# Reading a Nanobody Interface on an MD-2-Related Lipid-Recognition Protein

Our target was the MD-2-related lipid-recognition domain-containing protein from Drosophila, possibly one domain of it. The binder was a nanobody of 113 residues, numbered straight along its chain rather than by an antibody scheme. Every structure and every change in binding described here was computed, not measured, so whether any of these designs really binds is unknown.

Target: MRLPFAILLLVTSALAADVSRFTNIECESLDPSRLTFQQCNLKMLGRGIVGLNIYATLINKPWDNAKVSISLWRKFNGYHPFLVNSTFDLCKLMAKPTQKMSFATIFMSYMLETSNLNHSCPYENEIIVRNMIFKEEYMKFAPLPHGHYKFQFMAATDNEWKAIINAHILHLSS

Starting nanobody: QVQLQESGGGLVQPGGSLRLSCAASGTFSSSKFLGWYRQAPGKERELVASIEDDGSTKYAESVEGRFTISRDNVKNTLYLQMNSLKPEDTAMYYCRDVNNMSWGQGTQVTVSS

Structure prediction before any mutation:
């Protein structure tokens, strides 16, 4: 029995394309007196597109200083650090956005486009990320092998870690 | 995956002391946030003490001044020294490595007269 040419062409086209999407999201406050999460979920946006949504409430003191850690983990037997591990001063970055191109700064740049973080410190009241989609065009600077990955974000103010976010991604390379 | 194993729990009288240990199968040296949590029956798990990568520590108000968290990165061990124990400290105690998404199985601490 022979498969029709159109079915085979569709299958080969799908397998040839790089595909990355969020598969899970986990958010945790390390200090509920300063930060709580009201929303931390993935939303199906149609046609296999997955949007990441976060709503965090900032409590008491505005964040007039912020340290961010971005790390990438790859799943083998458990998660292990992979290629990306960067810690930086977010307030300094947002005041002078002429930073060196890296995988971390590119990914952060995209997060800022889908959030209310795209302004100078201080940050107060709330942090909102709305329907952030993992875009393949940013992979040019950090090509990834096929597999399961986790982006781990941590945020600190007053030199104390307040939040950890784990964004899980499936990457299918051609 | 890093596996964590707690030890040092037990039965102790009010005012007594215990030292909890948490041995890791991997390294703590890259972890930014390590913590001890506890869960009393019918209650949610709560953070008791934390130690960060720069060595700074933080404690729940209910244990401040009585408990001390420390880490030994050579031995890959996290410690909780618990002094002046009270009946309300009775709980299952868990260690956690936030970066490696690891919890221990827990060790029971019971403070009763």
């Amino acid at each position: 029995m022979r498969l029709p040419f159109a079915i085979l062409l569709l299958v080969t086209s799908a397998l040839a394309a790089d595909v990355s999407r969020f598969t899970n999201i986990e958010c945790e406050s390390l200090d509920p007196s300063r930060l709580t999460f009201q929303q931390c979920n993935l939303k199906m946006l149609g046609r296999g597109i997955v949007g990441l949504n976060i709503y965090a409430t900032l409590i008491n003191k505005p964040w007039d200083n912020a340290k961010v850690s971005i790390s990438l983990w790859r799943k083998f037997n458990g998660y292990h650090p992979f290629l990306v591990n960067s810690t930086f001063d977010l307030c300094k970055l947002m005041a002078k956005p002429t930073q060196k191109m890296s995988f971390a700064t590119i990914f952060m740049s995209y997060m800022l486009e889908t959030s209310n973080l795209n302004h100078s410190c201080p940050y107060e009241n709330e942090i909102i990320v709305r329907n952030m989609i993992f875009k393949e065009e940013y992979m040019k600077f950090a090509p990834l092998p096929h597999g399961h990955y986790k982006f781990q974000f941590m945020a600190a103010t007053d030199n104390e870690w307040k939040a950890i976010i784990n964004a899980h991604i499936l990457h299918l390379s051609s | 995956q890093v596996q964590l194993q707690e030890s040092g729990g037990g039965l102790v009288q009010p005012g007594g002391s215990l030292r909890l240990s948490c041995a890791a199968s991997g390294t703590f040296s890259s972890s930014k946030f390590l913590g001890w949590y506890r869960q009393a029956p019918g209650k949610e798990r709560e953070l008791v003490a934390s130690i960060e990568d720069d060595g700074s520590t933080k404690y729940a108000e209910s244990v401040e001044g009585r408990f001390t968290i420390s880490r030994d990165n050579v031995k890959n061990t996290l410690y909780l020294q618990m002094n002046s124990l009270k009946p309300e400290d009775t709980a299952m105690y868990y260690c956690r490595d936030v970066n490696n998404m690891s919890w221990g199985q827990g060790t029971q601490v019971t403070v009763s007269s």

## The site and the starting contacts

The site lay mostly on target strands, with Leu30, Asp31, Asn77 and Asn159 in loops. It mixed acids (Glu26, Glu28, Asp31, Glu160), lysines (Lys150, Lys162) and greasy or aromatic surface (Leu30, Trp73, Met154, Trp161, Ile164).

All three of the binder's loops took part. In CDR1, Lys32 reached Ser69, Met154 and Trp161, while Phe33 covered Leu30. In CDR2, Glu52 and Asp53 met Trp161, and Lys58 paired with the acids Asp31 and Glu160. In CDR3, Arg96 paired with Glu28, Val98 sat against Leu30 and Ile164, Asn99 bonded to Gln152, Asn100 lay on Trp73 and Met101 on Lys150. This was the first template.

## CDR2 beside Glu160 and Trp161

Trial 1 made two replacements in CDR2, Glu52 to Phe and Ser56 to Asp. Owing to them, the complex was predicted to weaken greatly, and the template stayed. Glu52 had rested on the target's Glu160 and Trp161 and hydrogen-bonded to the backbone of Trp161; Ser56 had only grazed Asn159. The variant gave no placement we could trust, so its new contacts are unknown. One possible cost was charge, since Asp56 brought a negative group near the acidic Glu160.

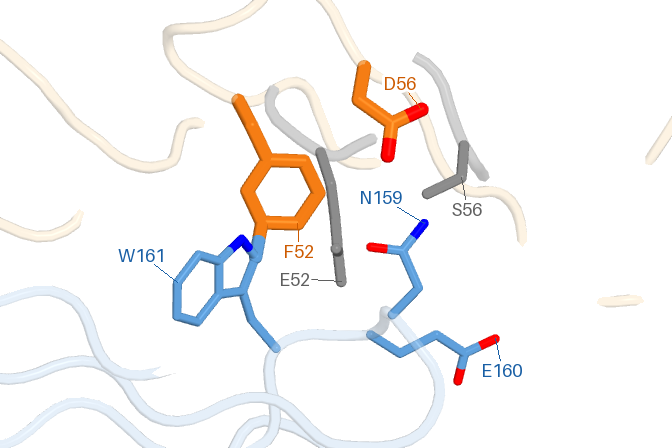
Trial 1, Glu52 to Phe and Ser56 to Asp, near target residues Asn159, Glu160 and Trp161; old side chains are gray, new ones orange and target residues blue. Throughout, dashed lines are the polar contacts of just the one model drawn; only those that persist from model to model count as bonds in the text.

Trial 2 combined Lys32 to Arg in CDR1 with Glu52 to Arg in CDR2. Versus the running best, this variant was probably much the weaker binder, and it was set aside. Lys32 had hydrogen-bonded to Ser69 and lain against Met154 and Trp161. Again the model did not settle on a reliable arrangement. Simple charge does not explain this one: Arg32 kept the positive charge, and Arg52 might have been expected to suit the target's Glu160.

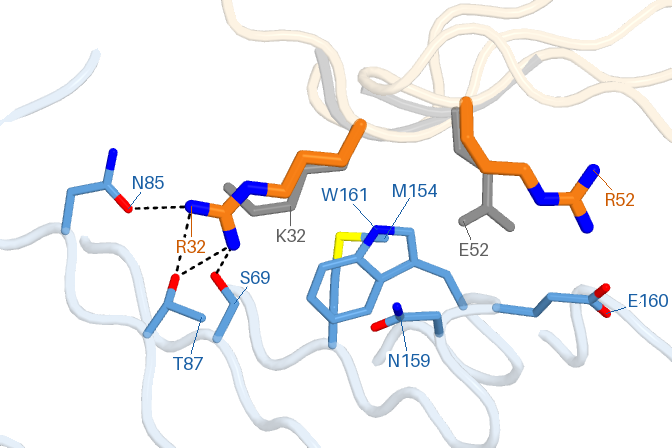
Trial 2, Lys32 to Arg and Glu52 to Arg, with target residues including Ser69, Met154, Glu160 and Trp161.

## CDR3 over Leu30, Gln152 and Ile164

Trial 3 paired Glu52 to Ser with Val98 to Thr in CDR3. All told, the variant was predicted to bind the target far more weakly, so the template did not change. Ser52 kept only a glancing touch on Trp161. Thr98 left Leu30, stayed on Ile164, and gained Met154 and a backbone hydrogen bond to Gln152. Its neighbors paid: Asn99 lost both hydrogen bonds to Gln152, and Asn100 came off Trp73. Polar Thr may simply have suited the greasy Leu30 less well than Val did.

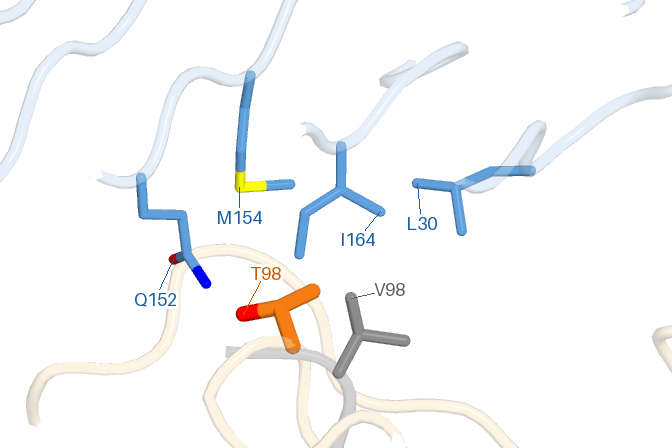
Trial 3, showing Val98 to Thr with target residues Leu30, Gln152, Met154 and Ile164.

Trial 4 changed Lys32 to Ala and Asn99 to Phe. Owing to this pair, the complex was expected to weaken by a wide margin, and the template held. Asn99 had bonded to Gln152 through both its backbone and its side chain. No dependable pose came back for the variant. Ala32 is small, which probably left Met154 and Trp161 poorly covered, though the two replacements cannot be separated here.

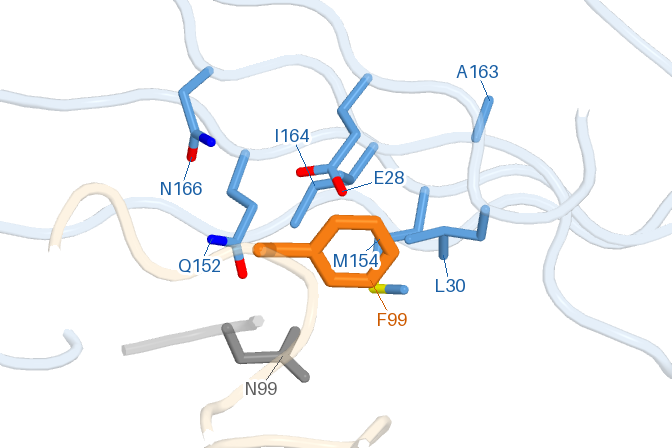
Trial 4, showing Asn99 to Phe laid onto the earlier design's pose, with target residues including Leu30, Gln152, Met154 and Ile164.

## CDR1 and its CDR2 neighbors

Trial 5 brought Phe33 to Ile and Lys58 to Asn. Versus the running best, the variant was probably a far weaker binder, and neither replacement was kept. Ile33 moved from Leu30 to Met154 and Trp161, while Lys32 lost Trp161 and Glu52 lost its contacts with Glu160 and Trp161. Asn58 merely brushed Glu160. New contacts from Ser30 to the target's Pro81, and from the Asn99 backbone to Lys150, did not make up for this. Neutral Asn58 could not form the salt bridges Lys58 had made, a likely part of the loss.

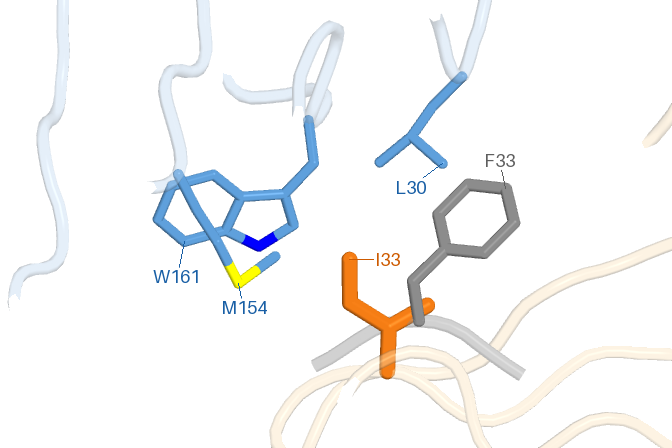
Trial 5, showing Phe33 to Ile with target residues Leu30, Met154 and Trp161.

Trial 6 made three replacements: Lys32 to Ala, Glu52 to Tyr and Ser56 to Asn. All told, the variant was predicted to bind the target much more weakly, and the template carried on. The old contacts at stake were those of Lys32 and Glu52, with Ser56 contributing little. The new pose was too uncertain to read. Ala32 again offered little side chain to cover Met154 and Trp161, but Tyr52 may have been equally at fault.

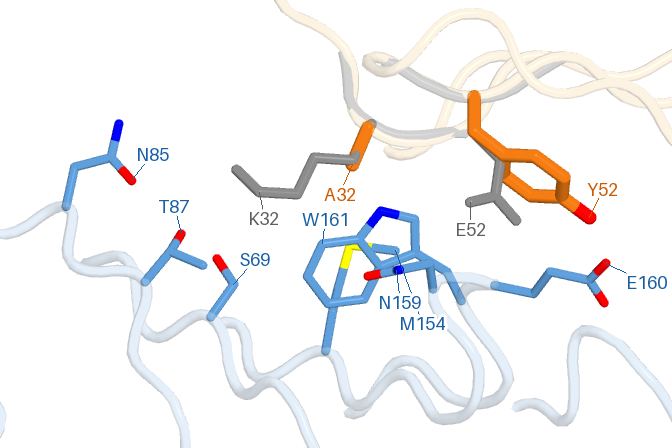
Trial 6, showing Lys32 to Ala and Glu52 to Tyr laid onto the earlier design's pose, with target residues including Ser69, Met154, Glu160 and Trp161.

Trial 7 stayed in CDR2, with Glu52 to His and Asp53 to Thr. Owing to these replacements, the complex was predicted to weaken severely, and the template remained. Both original acids had hydrogen-bonded to Trp161. His and Thr can also form hydrogen bonds, and without a trustworthy pose the contacts do not tell us why they fared so badly.

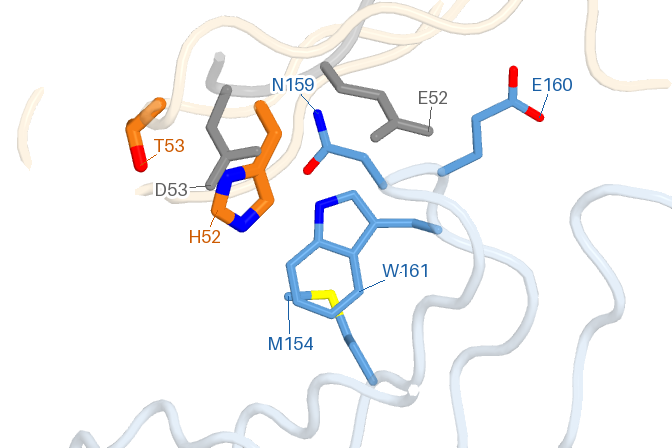
Trial 7, Glu52 to His and Asp53 to Thr, near target residues Met154, Asn159, Glu160 and Trp161.

Trial 8 joined Lys32 to Ile, Glu52 to Tyr and Asn99 to Leu. Versus the running best, this was probably the weaker binder by far, and it was dropped. Greasy side chains at 32 and 99 might have looked reasonable beside Met154 and Trp161, yet the model found no convincing arrangement. With three replacements at once, the cause stays open.

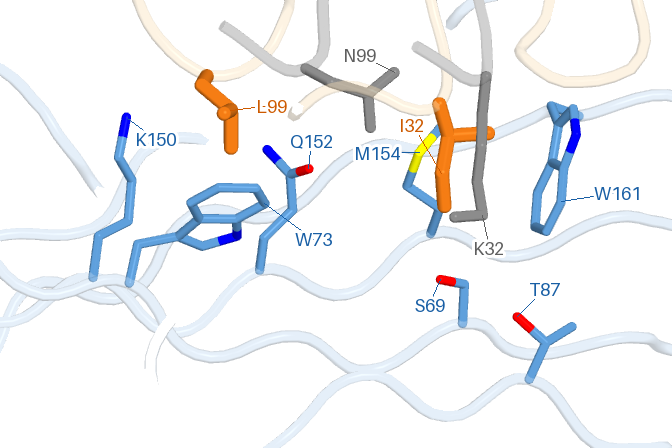
Trial 8, showing Lys32 to Ile and Asn99 to Leu with target residues including Ser69, Trp73, Gln152 and Trp161.

## Position 58 and the acids Asp31 and Glu160

Trial 9 changed Ser56 to Asn and Lys58 to Gly. All told, the variant was predicted to bind the target more weakly, and the template stood. Asn56 gained a side-chain hydrogen bond to the backbone of Asn159. Gly58 kept no lasting contact. Having no side chain, it could not offer a positive charge to Asp31 and Glu160, which probably outweighed the gain at 56.

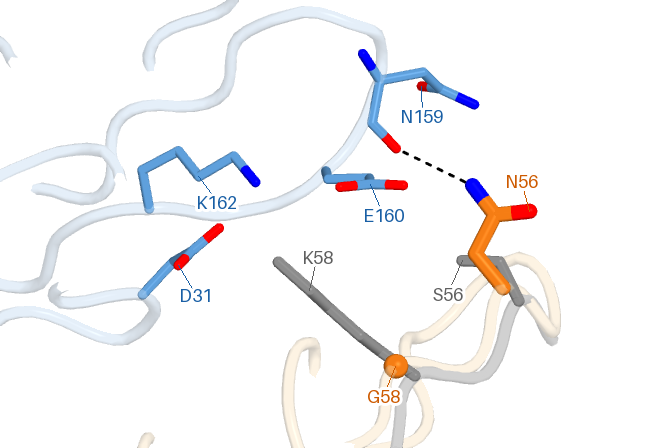
Trial 9, Ser56 to Asn and Lys58 to Gly, near target residues Asp31, Asn159, Glu160 and Lys162.

Trial 10 brought together Lys58 to Ile, Asn99 to Asp and Asn100 to Tyr. Owing to the three, the complex was predicted to weaken greatly, and the template was unchanged. The binder sat differently on the target: Ile58 lay against the target's Gln39 and Tyr55, while Asp99 and Tyr100 held nothing steadily. Uncharged Ile58 could no longer pair with the acids, which may have helped the old arrangement give way.

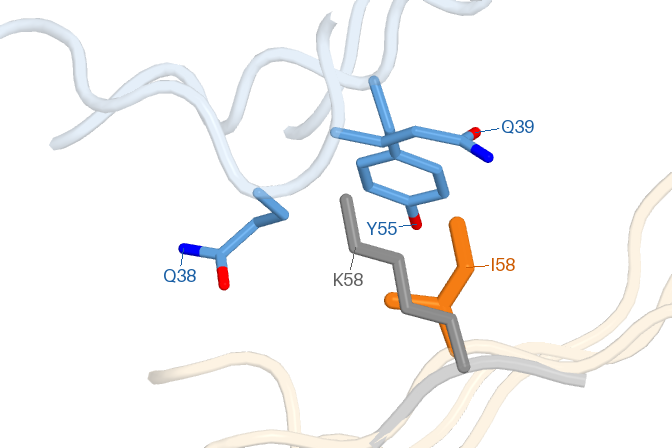
Trial 10, showing Lys58 to Ile, with the old binder laid onto the new pose and target residues Gln38, Gln39 and Tyr55.

## CDR2 and CDR3 together

Trial 11 combined Glu52 to Ala, Ser56 to Asn and Asn100 to Arg. Versus the running best, this variant was probably the stronger binder, and all three replacements entered the new template. Ala52 touched Trp161 only lightly, and Asn56 made slight contact with Asn159 and Glu160. Arg100 lay on Trp73, as Asn100 had. The contacts show no obvious gain. Removing the negative Glu52 from beside the target's Glu160 may have eased a repulsion, but no variant isolated that effect.

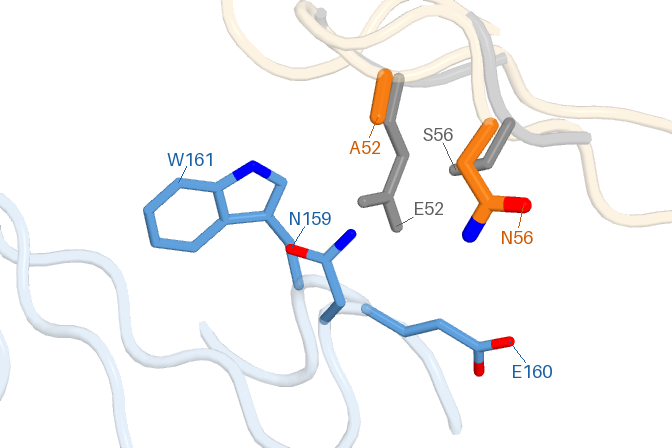
Trial 11, showing Glu52 to Ala and Ser56 to Asn with target residues Asn159, Glu160 and Trp161.

Trial 12 replaced two CDR2 acids, Asp53 to Trp and Asp54 to Glu. All told, the variant was predicted to bind the target more weakly, so the template from trial 11 stayed. Asp53 had hydrogen-bonded to Trp161, whereas Trp53 found no steady partner. Glu54 gave up a hydrogen bond to Asn159 but gained one to Trp161 and a salt bridge with the target's Lys67. Those gains evidently did not suffice; a large aromatic side chain left without a partner was a plausible cost.

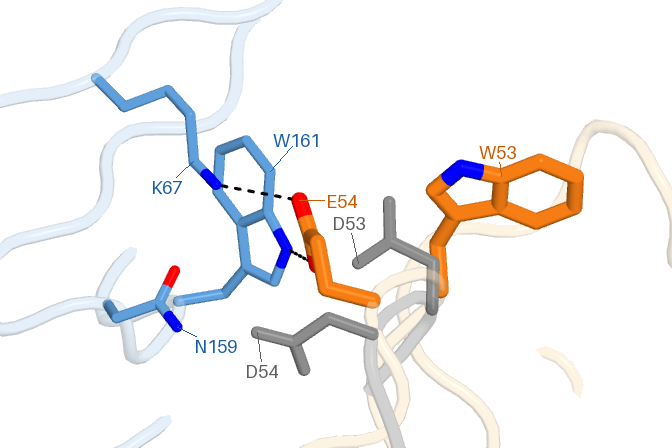
Trial 12, Asp53 to Trp and Asp54 to Glu, near target residues Lys67, Asn159 and Trp161.

## CDR1 and position 58 again

Trial 13 paired Phe28 to Ile in CDR1 with Lys58 to Arg. Owing to these replacements, the complex was predicted to strengthen, and both joined the template. Residue 28 had no steady target contact before or after. Arg58 stayed against Asp31 and Glu160 and added side-chain hydrogen bonds to the backbones of Leu30 and Trp161, despite the like charge of nearby Lys162. Arg keeps the positive charge and can form several hydrogen bonds, so position 58 is the likelier source of the gain, though Ile28 was not tested apart.

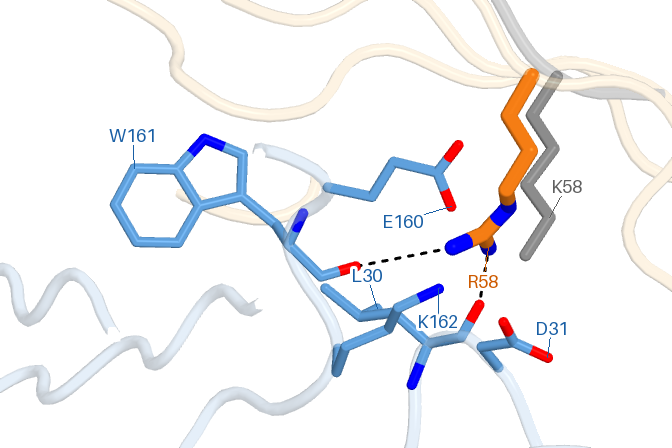
Trial 13, showing Lys58 to Arg with target residues Leu30, Asp31, Glu160, Trp161 and Lys162.

Trial 14 changed Lys32 to Ile and Asn99 to Pro. Versus the running best, the variant was probably a much weaker binder, and the template kept its place. Lys32 had been lying on Ser69, Met154 and Trp161; Asn99 had been touching Trp73 and bonding to Gln152. The variant's pose could not be trusted. Ile32 lacked the positive charge of Lys, but this pair alone could not say which residue mattered.

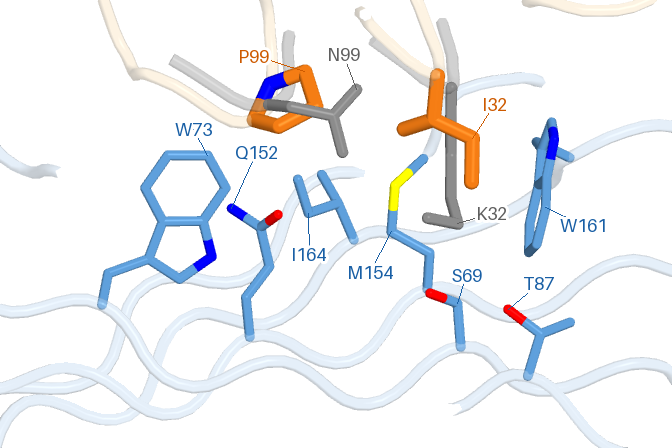
Trial 14, Lys32 to Ile and Asn99 to Pro, with target residues including Ser69, Trp73, Gln152, Met154 and Trp161.

Trial 15 kept Lys32 and made Ser31 to Thr with Asn99 to Pro. All told, the variant was predicted to bind the target no differently, and the template was retained. Residue 31 touched nothing steadily in either form. Pro99 kept Trp73 and the backbone hydrogen bond to Gln152, losing only the side-chain one. Arg58 lost its two backbone partners and Val98 lost Leu30, so the contacts alone do not explain the even result. Set beside trial 14, it hints that Ile32 was the greater problem there.

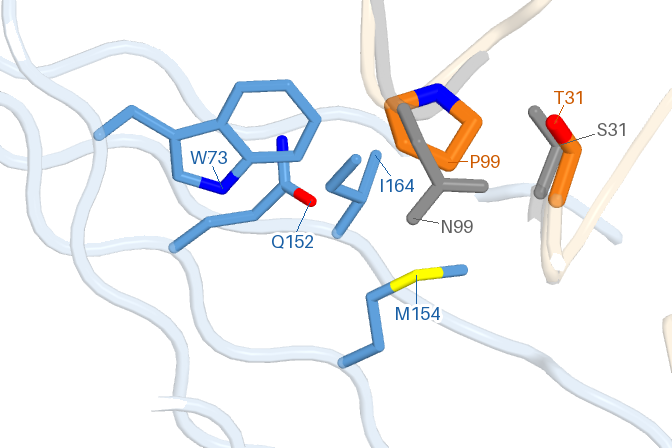
Trial 15, Ser31 to Thr and Asn99 to Pro, near target residues Trp73, Gln152, Met154 and Ile164.

## The final design and what this target wants

The best design was the template from trial 13, predicted to bind more strongly than the starting nanobody. It carried Ile28, Ala52, Asn56, Arg58 and Arg100.

Final nanobody: QVQLQESGGGLVQPGGSLRLSCAASGTISSSKFLGWYRQAPGKERELVASIADDGNTRYAESVEGRFTISRDNVKNTLYLQMNSLKPEDTAMYYCRDVNRMSWGQGTQVTVSS

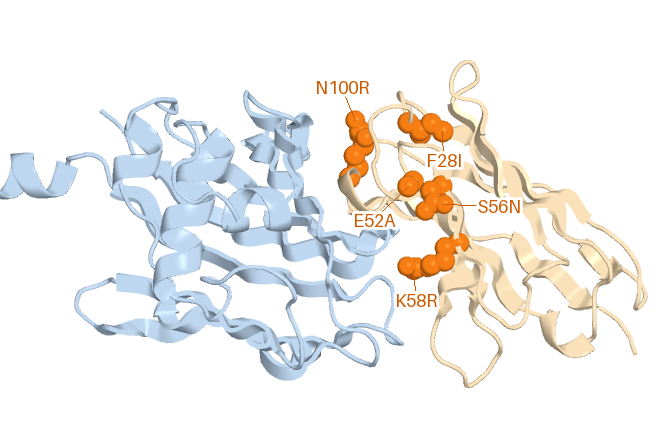
The whole final complex, with the target pale blue, the binder pale orange and the side chains that differ from the start shown as orange spheres.

The predictions favor a positive side chain at 58, facing Asp31 and Glu160. Arg was in the stronger design, while Asn, Gly and Ile all appeared in weaker ones. They also favor keeping Lys32 against Ser69, Met154 and Trp161: Arg, Ala and Ile there all fell far behind, though always with partners.

At 52, small Ala was accepted in a stronger combination. Phe, Tyr, His and Arg are best avoided, and Ser failed only alongside Thr98. Asp53 looks worth keeping, as Thr and Trp both came with losses.

In CDR3, a greasy residue at 98 suits Leu30 and Ile164, on the evidence of one trial. At 99, Asn or Pro preserved the link to Gln152, whereas Phe, Leu and Asp came with large losses. Arg100 worked over Trp73, while Tyr100 came with a shifted pose. Arg96 opposite Glu28 and Met101 on Lys150 were never varied, so their worth rests on their contacts alone.